Designing a minibinder against a Bacteroidales dimerisation domain protein

The target is a plant O-methyltransferase dimerisation domain-containing protein from Bacteroidales bacterium Barb6XT, possibly just one domain of it: MFTEYWKYLTVNAACRLGLFDALKIPMTAKELGGQLNLNERNLTILLKALCSIDFLKYDDSKFSLNEKSTLLTENNPESLKYACMNWAGEH

The starting binder has 92 residues: SLLDGYTVYVYVRENKDGDEVLIIIIANKNNPKEVAVFAVGGLDEEEFLDLLFDEEFRPPGLTKEEILEAIEWVMENPEKFIEMFIEFIKQN

Co-folded model of the target and the binder:
Amino acid sequence: MFTEYWKYLTVNAACRLGLFDALKIPMTAKELGGQLNLNERNLTILLKALCSIDFLKYDDSKFSLNEKSTLLTENNPESLKYACMNWAGEH
Amino acid sequence: SLLDGYTVYVYVRENKDGDEVLIIIIANKNNPKEVAVFAVGGLDEEEFLDLLFDEEFRPPGLTKEEILEAIEWVMENPEKFIEMFIEFIKQN
């Protein structure tokens, strides 16, 4: 229960930061932090958390989308991004 | 900022399968009842509670009761928790 709830909260935070939309290509934490104007150390914590719950891939020092996080991009016609962000507001 | 006056603790532990689990605690320095606790990674609820009540795990200055209240607070206040978490990611 807690683990599923907290996975959702973590993914929701990533959606609100525009993290999945920024990953148009595989990027390092430094590149992504620069693009989003975020602290690299703190962003790396979020990125690793997303990898541990299978919402990002990590290879050769770069993070990239997977099938699940692709569904959370704004440009995806099947996007669940806004449904994900709205769940916290309705709780 | 939303995190002014808060301390953020980050812990890495192993679950029963040997996978790394990230635990983040955001605590108000001046009001210990304003605490948010969450775990990211492969813990089920029982496994998380077992780790949380381990004396070597608990952050200094937080009791079991305070941590349980924080878990309940996060469950009752998901929007506020998400805002605090986002502020943590933005903070230098």

The site is mostly helical. One stretch of the target supplies F2, Y5, W6, L9, A13 and L17, with charged K7 and R16 alongside, while another supplies N42, I45, L46, A49 and S52. The binder meets them with three helices and several strands.

Every structure and effect described here comes from a computer model of the interface, with nothing measured. Each round edits the reference, meaning the best design so far, and is compared with it. Edited positions always belong to the binder.

Round 1 changes G to D at position 42, a loop residue with no steady hold on the target. True or false: the variant is predicted to bind less tightly than the starting design?

Prediction: False; it binds more tightly, and becomes the reference. D42 only grazes the target's S52, which hardly explains the gain. Aspartate may steady the loop, being less flexible than glycine.

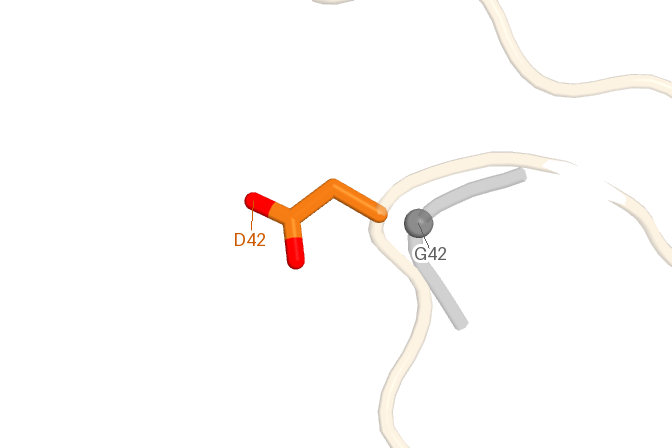
G to D at position 42, with the old residue gray and the new one orange; target residues, blue in these close-ups, are too distant to appear. Throughout, dashed lines are the polar contacts of just the one model drawn; the description keeps to bonds found in a majority of the models.

Round 2 changes K to R at position 90, where lysine in the third helix rests against the target's L17. Can you tell whether this improves or worsens predicted binding?

Prediction: Neither; it looks neutral, and K90 stays. Arginine also reaches the target's L38, while the binder's L22 loses the target's A49. Both side chains are long and positive, so they probably serve similarly.

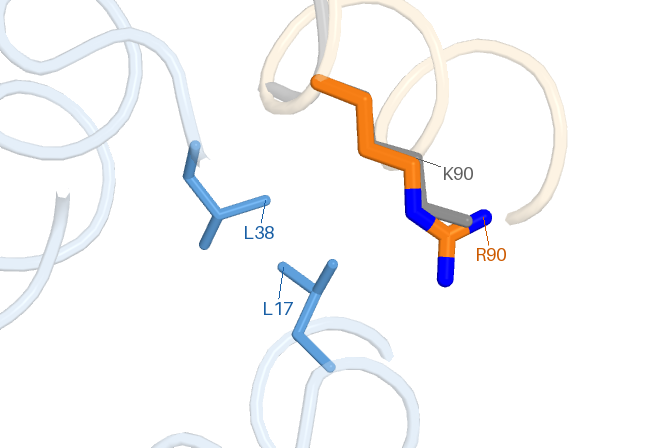
K to R at position 90, with target L17 and L38.

Round 3 changes F to V at position 48 and N to F at position 92. F48, in the first helix, lies against the target's F2, T3 and W6; terminal N92 brushes its N39. Is predicted binding better or worse than the reference's?

Prediction: Neither; it looks about equal, and neither edit is kept. Valine retains the target's F2 and W6, and F92 settles against its N39, but nearby binder residues F85, I89 and Q91 lose contacts. Gains and losses may cancel.

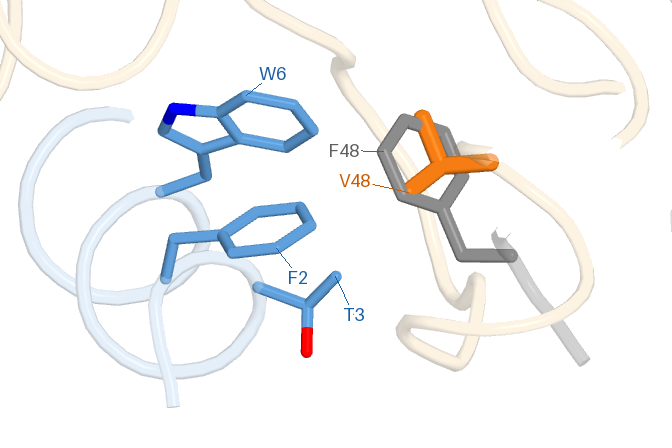
F to V at position 48, with target F2, T3 and W6.

Round 4 changes E to M at position 79, early in the third helix, where glutamate skims the target's A88 and G89. True or false: this variant is expected to bind less tightly?

Prediction: False; binding is roughly equal, so E79 remains. Methionine lies against the target's R16, A88 and G89, but the binder's I82 loses R16. One contact may simply replace another.

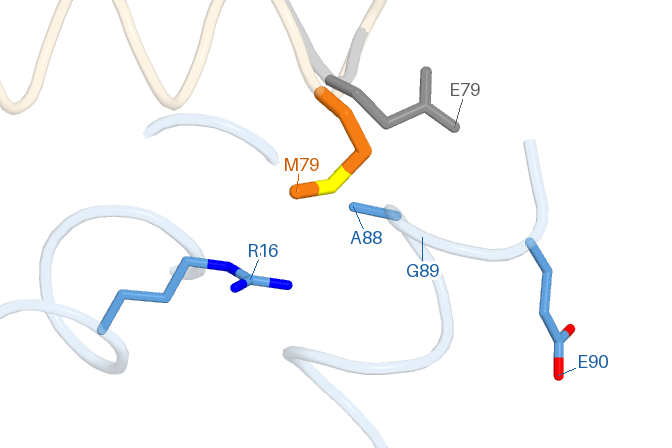
E to M at position 79, with target R16, A88, G89 and E90.

Round 5 changes E to G at position 79 and F to Q at position 85. E79 lightly touches the target's A88 and G89, while F85, further along the helix, covers its T10, A13 and L46. Does the pair improve or worsen modelled binding?

Prediction: It worsens it, and is dropped. G79 just grazes the target's A88. Q85 hydrogen-bonds to the target's T10 and keeps A13 but loses L46, and the binder's strand contacts shift. A polar group in a greasy patch could be responsible, as could glycine loosening the helix.

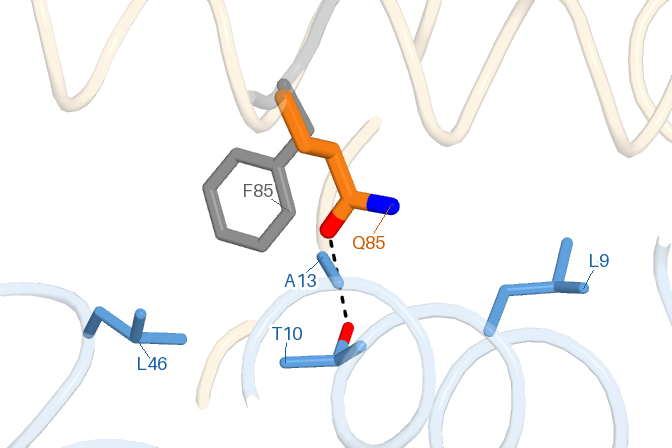
F to Q at position 85, with target L9, T10, A13 and L46.

Round 6 changes N to T at position 92, which has only a faint contact with the target's N39. Does this leave predicted binding better or worse?

Prediction: Neither; it looks about equal, and N92 stays. Threonine makes the same faint contact, and the binder's Q91 loses a backbone hydrogen bond to the target's N42 without evident cost. This tip seems to contribute little.

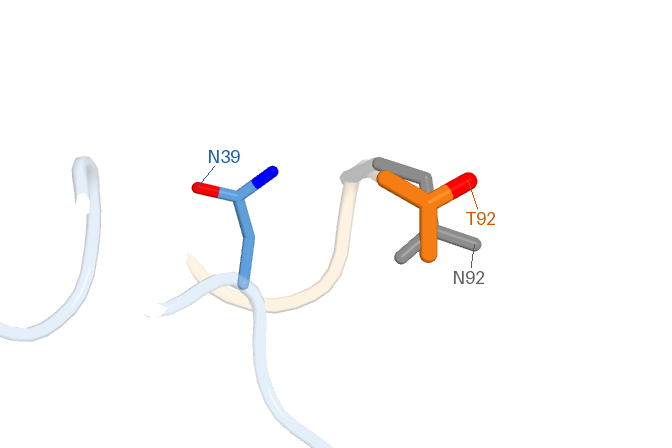
N to T at position 92, with target N39.

Round 7 changes F to M at position 38 and I to L at position 82. F38, on the third strand, meets the target's W6; I82, in the third helix, meets its L9, N12, A13 and R16. True or false: the variant is predicted to bind less tightly?

Prediction: False; it binds far more tightly, and both edits enter the reference. M38 reaches the target's L9 as well as W6, while L82 keeps its partners except R16. The binder's V37 gains a backbone hydrogen bond to the target's W6, and its E20 a salt bridge to the target's K48. Flexible methionine may fit more closely and leucine suits helices, but their shares cannot be separated.

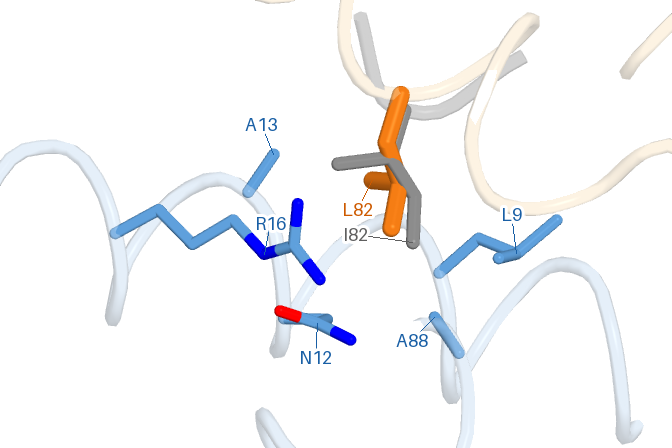
I to L at position 82, with target L9, N12, A13, R16 and A88.

Round 8 changes A to I at position 39 and F to W at position 88. A39, on the third strand, sits against the target's W6. F88, late in the third helix, touches the target's N42 and I45, with a backbone hydrogen bond to N42. Can you tell whether predicted binding improves or worsens?

Prediction: It worsens greatly, so the reference stands. W88 preserves the old contacts, but I39 scarcely reaches the target's W6, and the binder's F48 loses W6 too. The binder's E20 salt bridge also goes. Isoleucine may be too bulky here, though this pair alone cannot establish that.

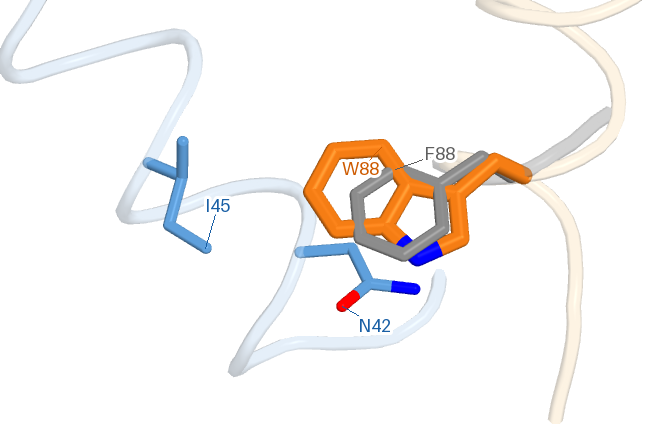
F to W at position 88, with target N42 and I45.

Round 9 changes V to G at position 40 and F to L at position 88. V40, on the third strand, rests on the target's A49, and F88 on its N42 and I45. Is expected binding better or worse?

Prediction: Much worse, and both edits are discarded. G40 retains only a trace of contact with the target's A49. L88 keeps the backbone bond but loses the side-chain packing, and the binder's V37 bond disappears. Shrinking both residues probably leaves this face underfilled.

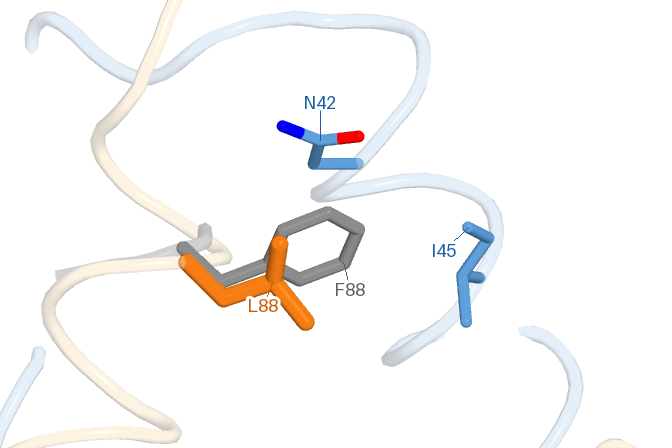
F to L at position 88, with target N42 and I45.

Round 10 changes E to V at position 45 and N to Y at position 92. E45, in the first helix, lies against the target's F2 and T3, and N92 skims its N39. True or false: modelled binding is weaker than the reference's?

Prediction: True, far weaker, so neither is kept. V45 merely brushes the target's M1, Y92 still only skims its N39, and the binder's V37 bond is lost. Since other edits at position 92 look tolerated, losing glutamate's reach and charge is the likelier cause.

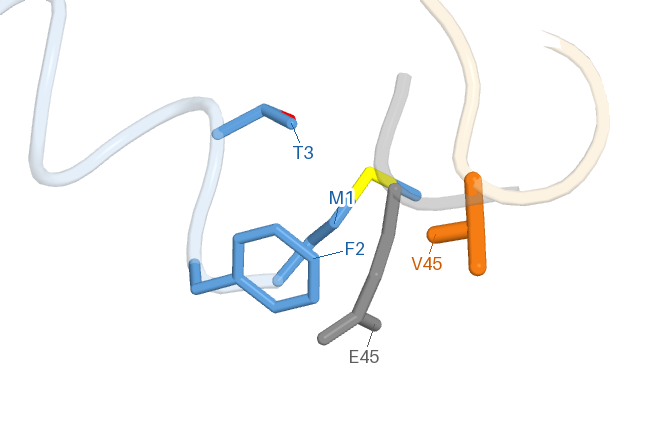
E to V at position 45, with target M1, F2 and T3.

Round 11 changes F to Q at position 48 and F to P at position 88. F48 touches the target's F2 and W6, and F88 its N42 and I45. Does this improve or worsen predicted binding?

Prediction: It worsens it sharply, and the reference is unchanged. Q48 trades the target's W6 for T3, P88 keeps only the backbone bond, and the binder's E20 and V37 lose their polar links. Valine at position 48 seems tolerated in round 3, so the trouble may be glutamine's polarity, proline's disruption of the helix, or both.

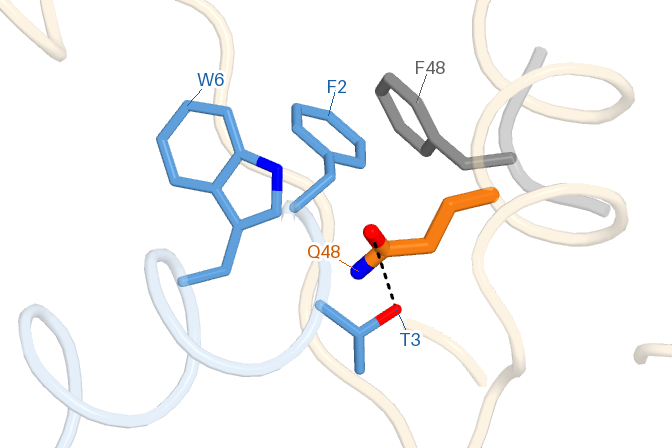
F to Q at position 48, with target F2, T3 and W6.

Round 12 changes V to I at position 40 and L to I at position 82. V40 contacts the target's A49, and L82 its L9, N12 and A13. Is predicted binding better or worse?

Prediction: Far worse, and both are rejected. I40 adds the target's T10 and I82 regains its R16, yet the binder's E20 salt bridge and V37 bond vanish. Isoleucine branches close to the backbone and may fit awkwardly at either position. Extra contacts need not mean a better fit.

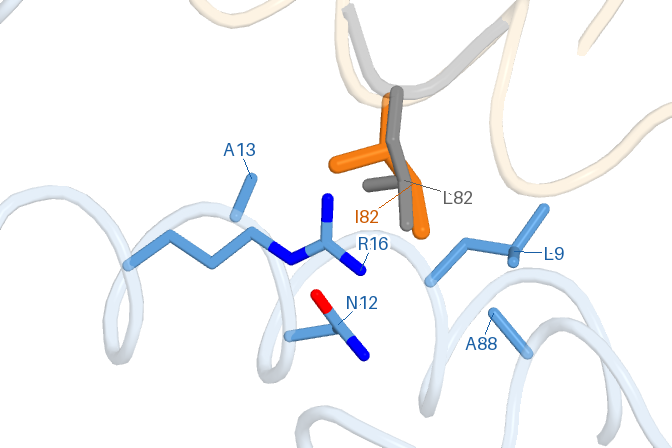
L to I at position 82, with target L9, N12, A13, R16 and A88.

Round 13 changes V to L at position 40 and F to W at position 88. V40 sits on the target's A49, and F88 on its N42 and I45. True or false: this variant is expected to bind less tightly?

Prediction: False; it binds more tightly, and becomes the reference. Both residues keep their partners, and the binder's L82 now reaches the target's R16. Larger nonpolar side chains may fill this face better, though neither can claim the gain alone. The result also points toward I39 as the problem in round 8.

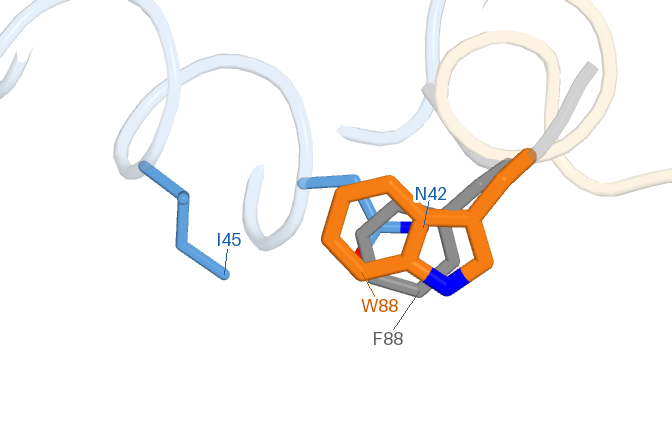
F to W at position 88, with target N42 and I45.

Round 14 changes E to D at position 45. In this reference, E45 lies against the target's M1, F2 and T3 and hydrogen-bonds to the backbone of M1 and F2. Can you tell whether modelled binding improves or worsens?

Prediction: It worsens, so E45 stays. Aspartate keeps those bonds and adds more to the target's T3, though it no longer packs against that residue. The contacts do not readily explain the loss; perhaps the shorter side chain draws the proteins into a less favorable position.

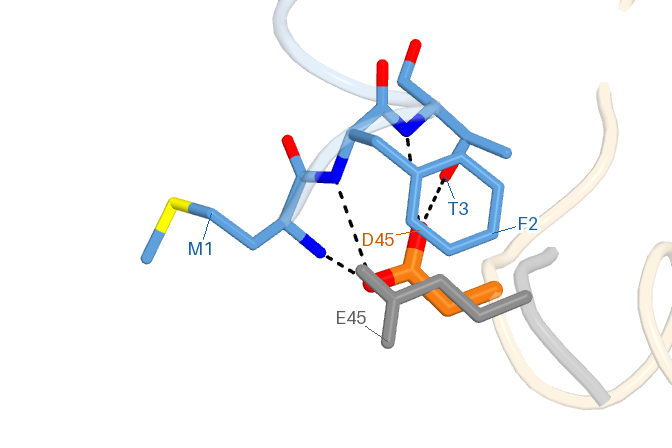
E to D at position 45, with target M1, F2 and T3.

Round 15 changes K to R at position 90, where lysine now just grazes the target's L17 and L38. Is expected binding better or worse?

Prediction: Neither; it looks about equal, and K90 remains. Arginine adds only a light touch on the target's N39. As in round 2, this position seems too peripheral for the swap to matter.

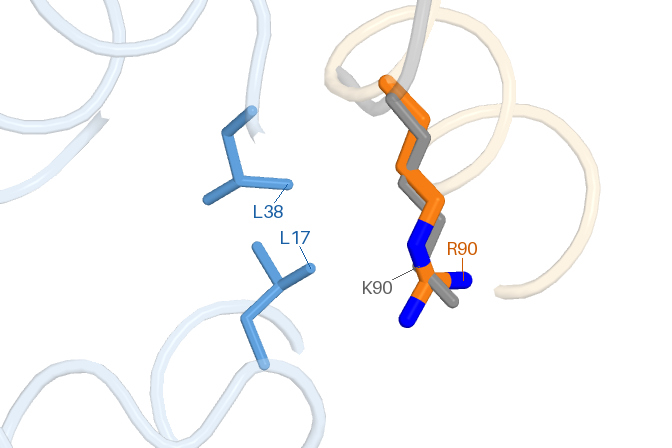
K to R at position 90, with target L17 and L38.

Round 16 changes I to V at position 71 and V to S at position 74, both in the second helix. I71 presses on the target's F2 and W6, while V74 skims its Y5 and L9. True or false: predicted binding is weaker?

Prediction: True, much weaker, and the pair is dropped. V71 keeps its partners and S74 makes a backbone hydrogen bond to the target's Y5, but the binder's D42 loses one to the target's S52. Less nonpolar bulk may loosen the fit around the target's rings, or the binder's own core.

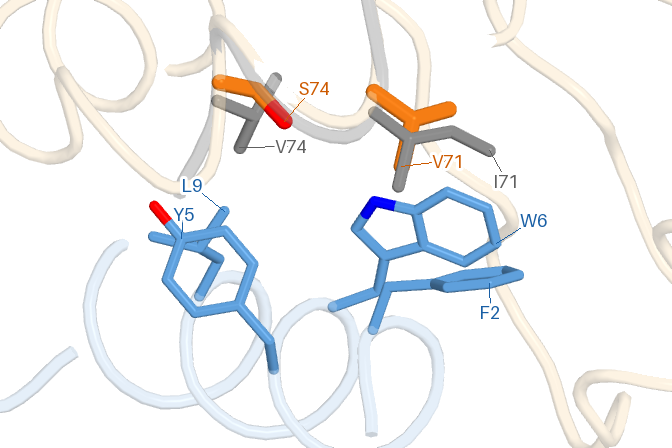
I to V at position 71 and V to S at position 74, with target F2, Y5, W6 and L9.

Round 17 changes F to A at position 81, where the ring in the third helix lies against the target's L9. Does this improve or worsen predicted binding?

Prediction: It worsens it greatly, so F81 stays. Alanine makes no steady contact, the binder's L82 also loses the target's L9, and its D42 loses the bond to the target's S52. The ring probably both covers L9 and supports its neighbors.

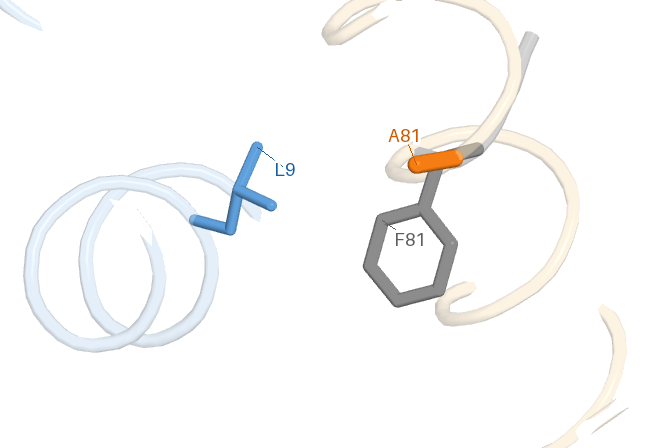
F to A at position 81, with target L9.

The best design overall comes from round 13 and carries M38, L40, D42, L82 and W88: SLLDGYTVYVYVRENKDGDEVLIIIIANKNNPKEVAVMALGDLDEEEFLDLLFDEEFRPPGLTKEEILEAIEWVMENPEKFLEMFIEWIKQN

It is predicted to bind far better than the starting design, with a confidently modelled interface.

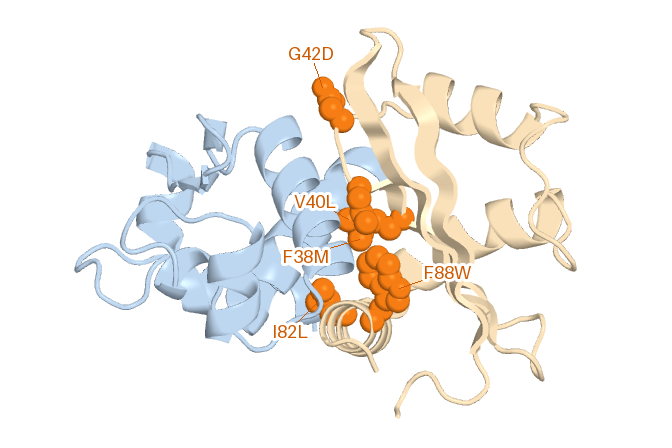
The final complex, with the target pale blue, the binder pale orange and side chains differing from the start as orange spheres.

The predictions favor close nonpolar cover of the target's F2, W6, L9 and A13. The binder supplies this through M38, a small A39, hydrophobic residues at positions 48 and 71, and F81, L82 and F85. On the neighboring face, they favor L40 against the target's A49 together with a large aromatic at position 88 against its N42 and I45. Apart from F81, these preferences rest on paired edits.

Among polar residues, the predictions favor glutamate at position 45, long enough to pack against the start of the target's chain while bonding to its backbone. They also favor aspartate at position 42, which in the final model forms a salt bridge with the target's K7 and a backbone bond to its S52. Positions 90 and 92 appear more forgiving.

They disfavor shortening E45 or removing the F81 ring. With less certainty about the individual edits, they also disfavor isoleucine at positions 39, 40 and 82, glycine or proline at the interface, and smaller or polar replacements for its nonpolar residues, even when a new hydrogen bond appears.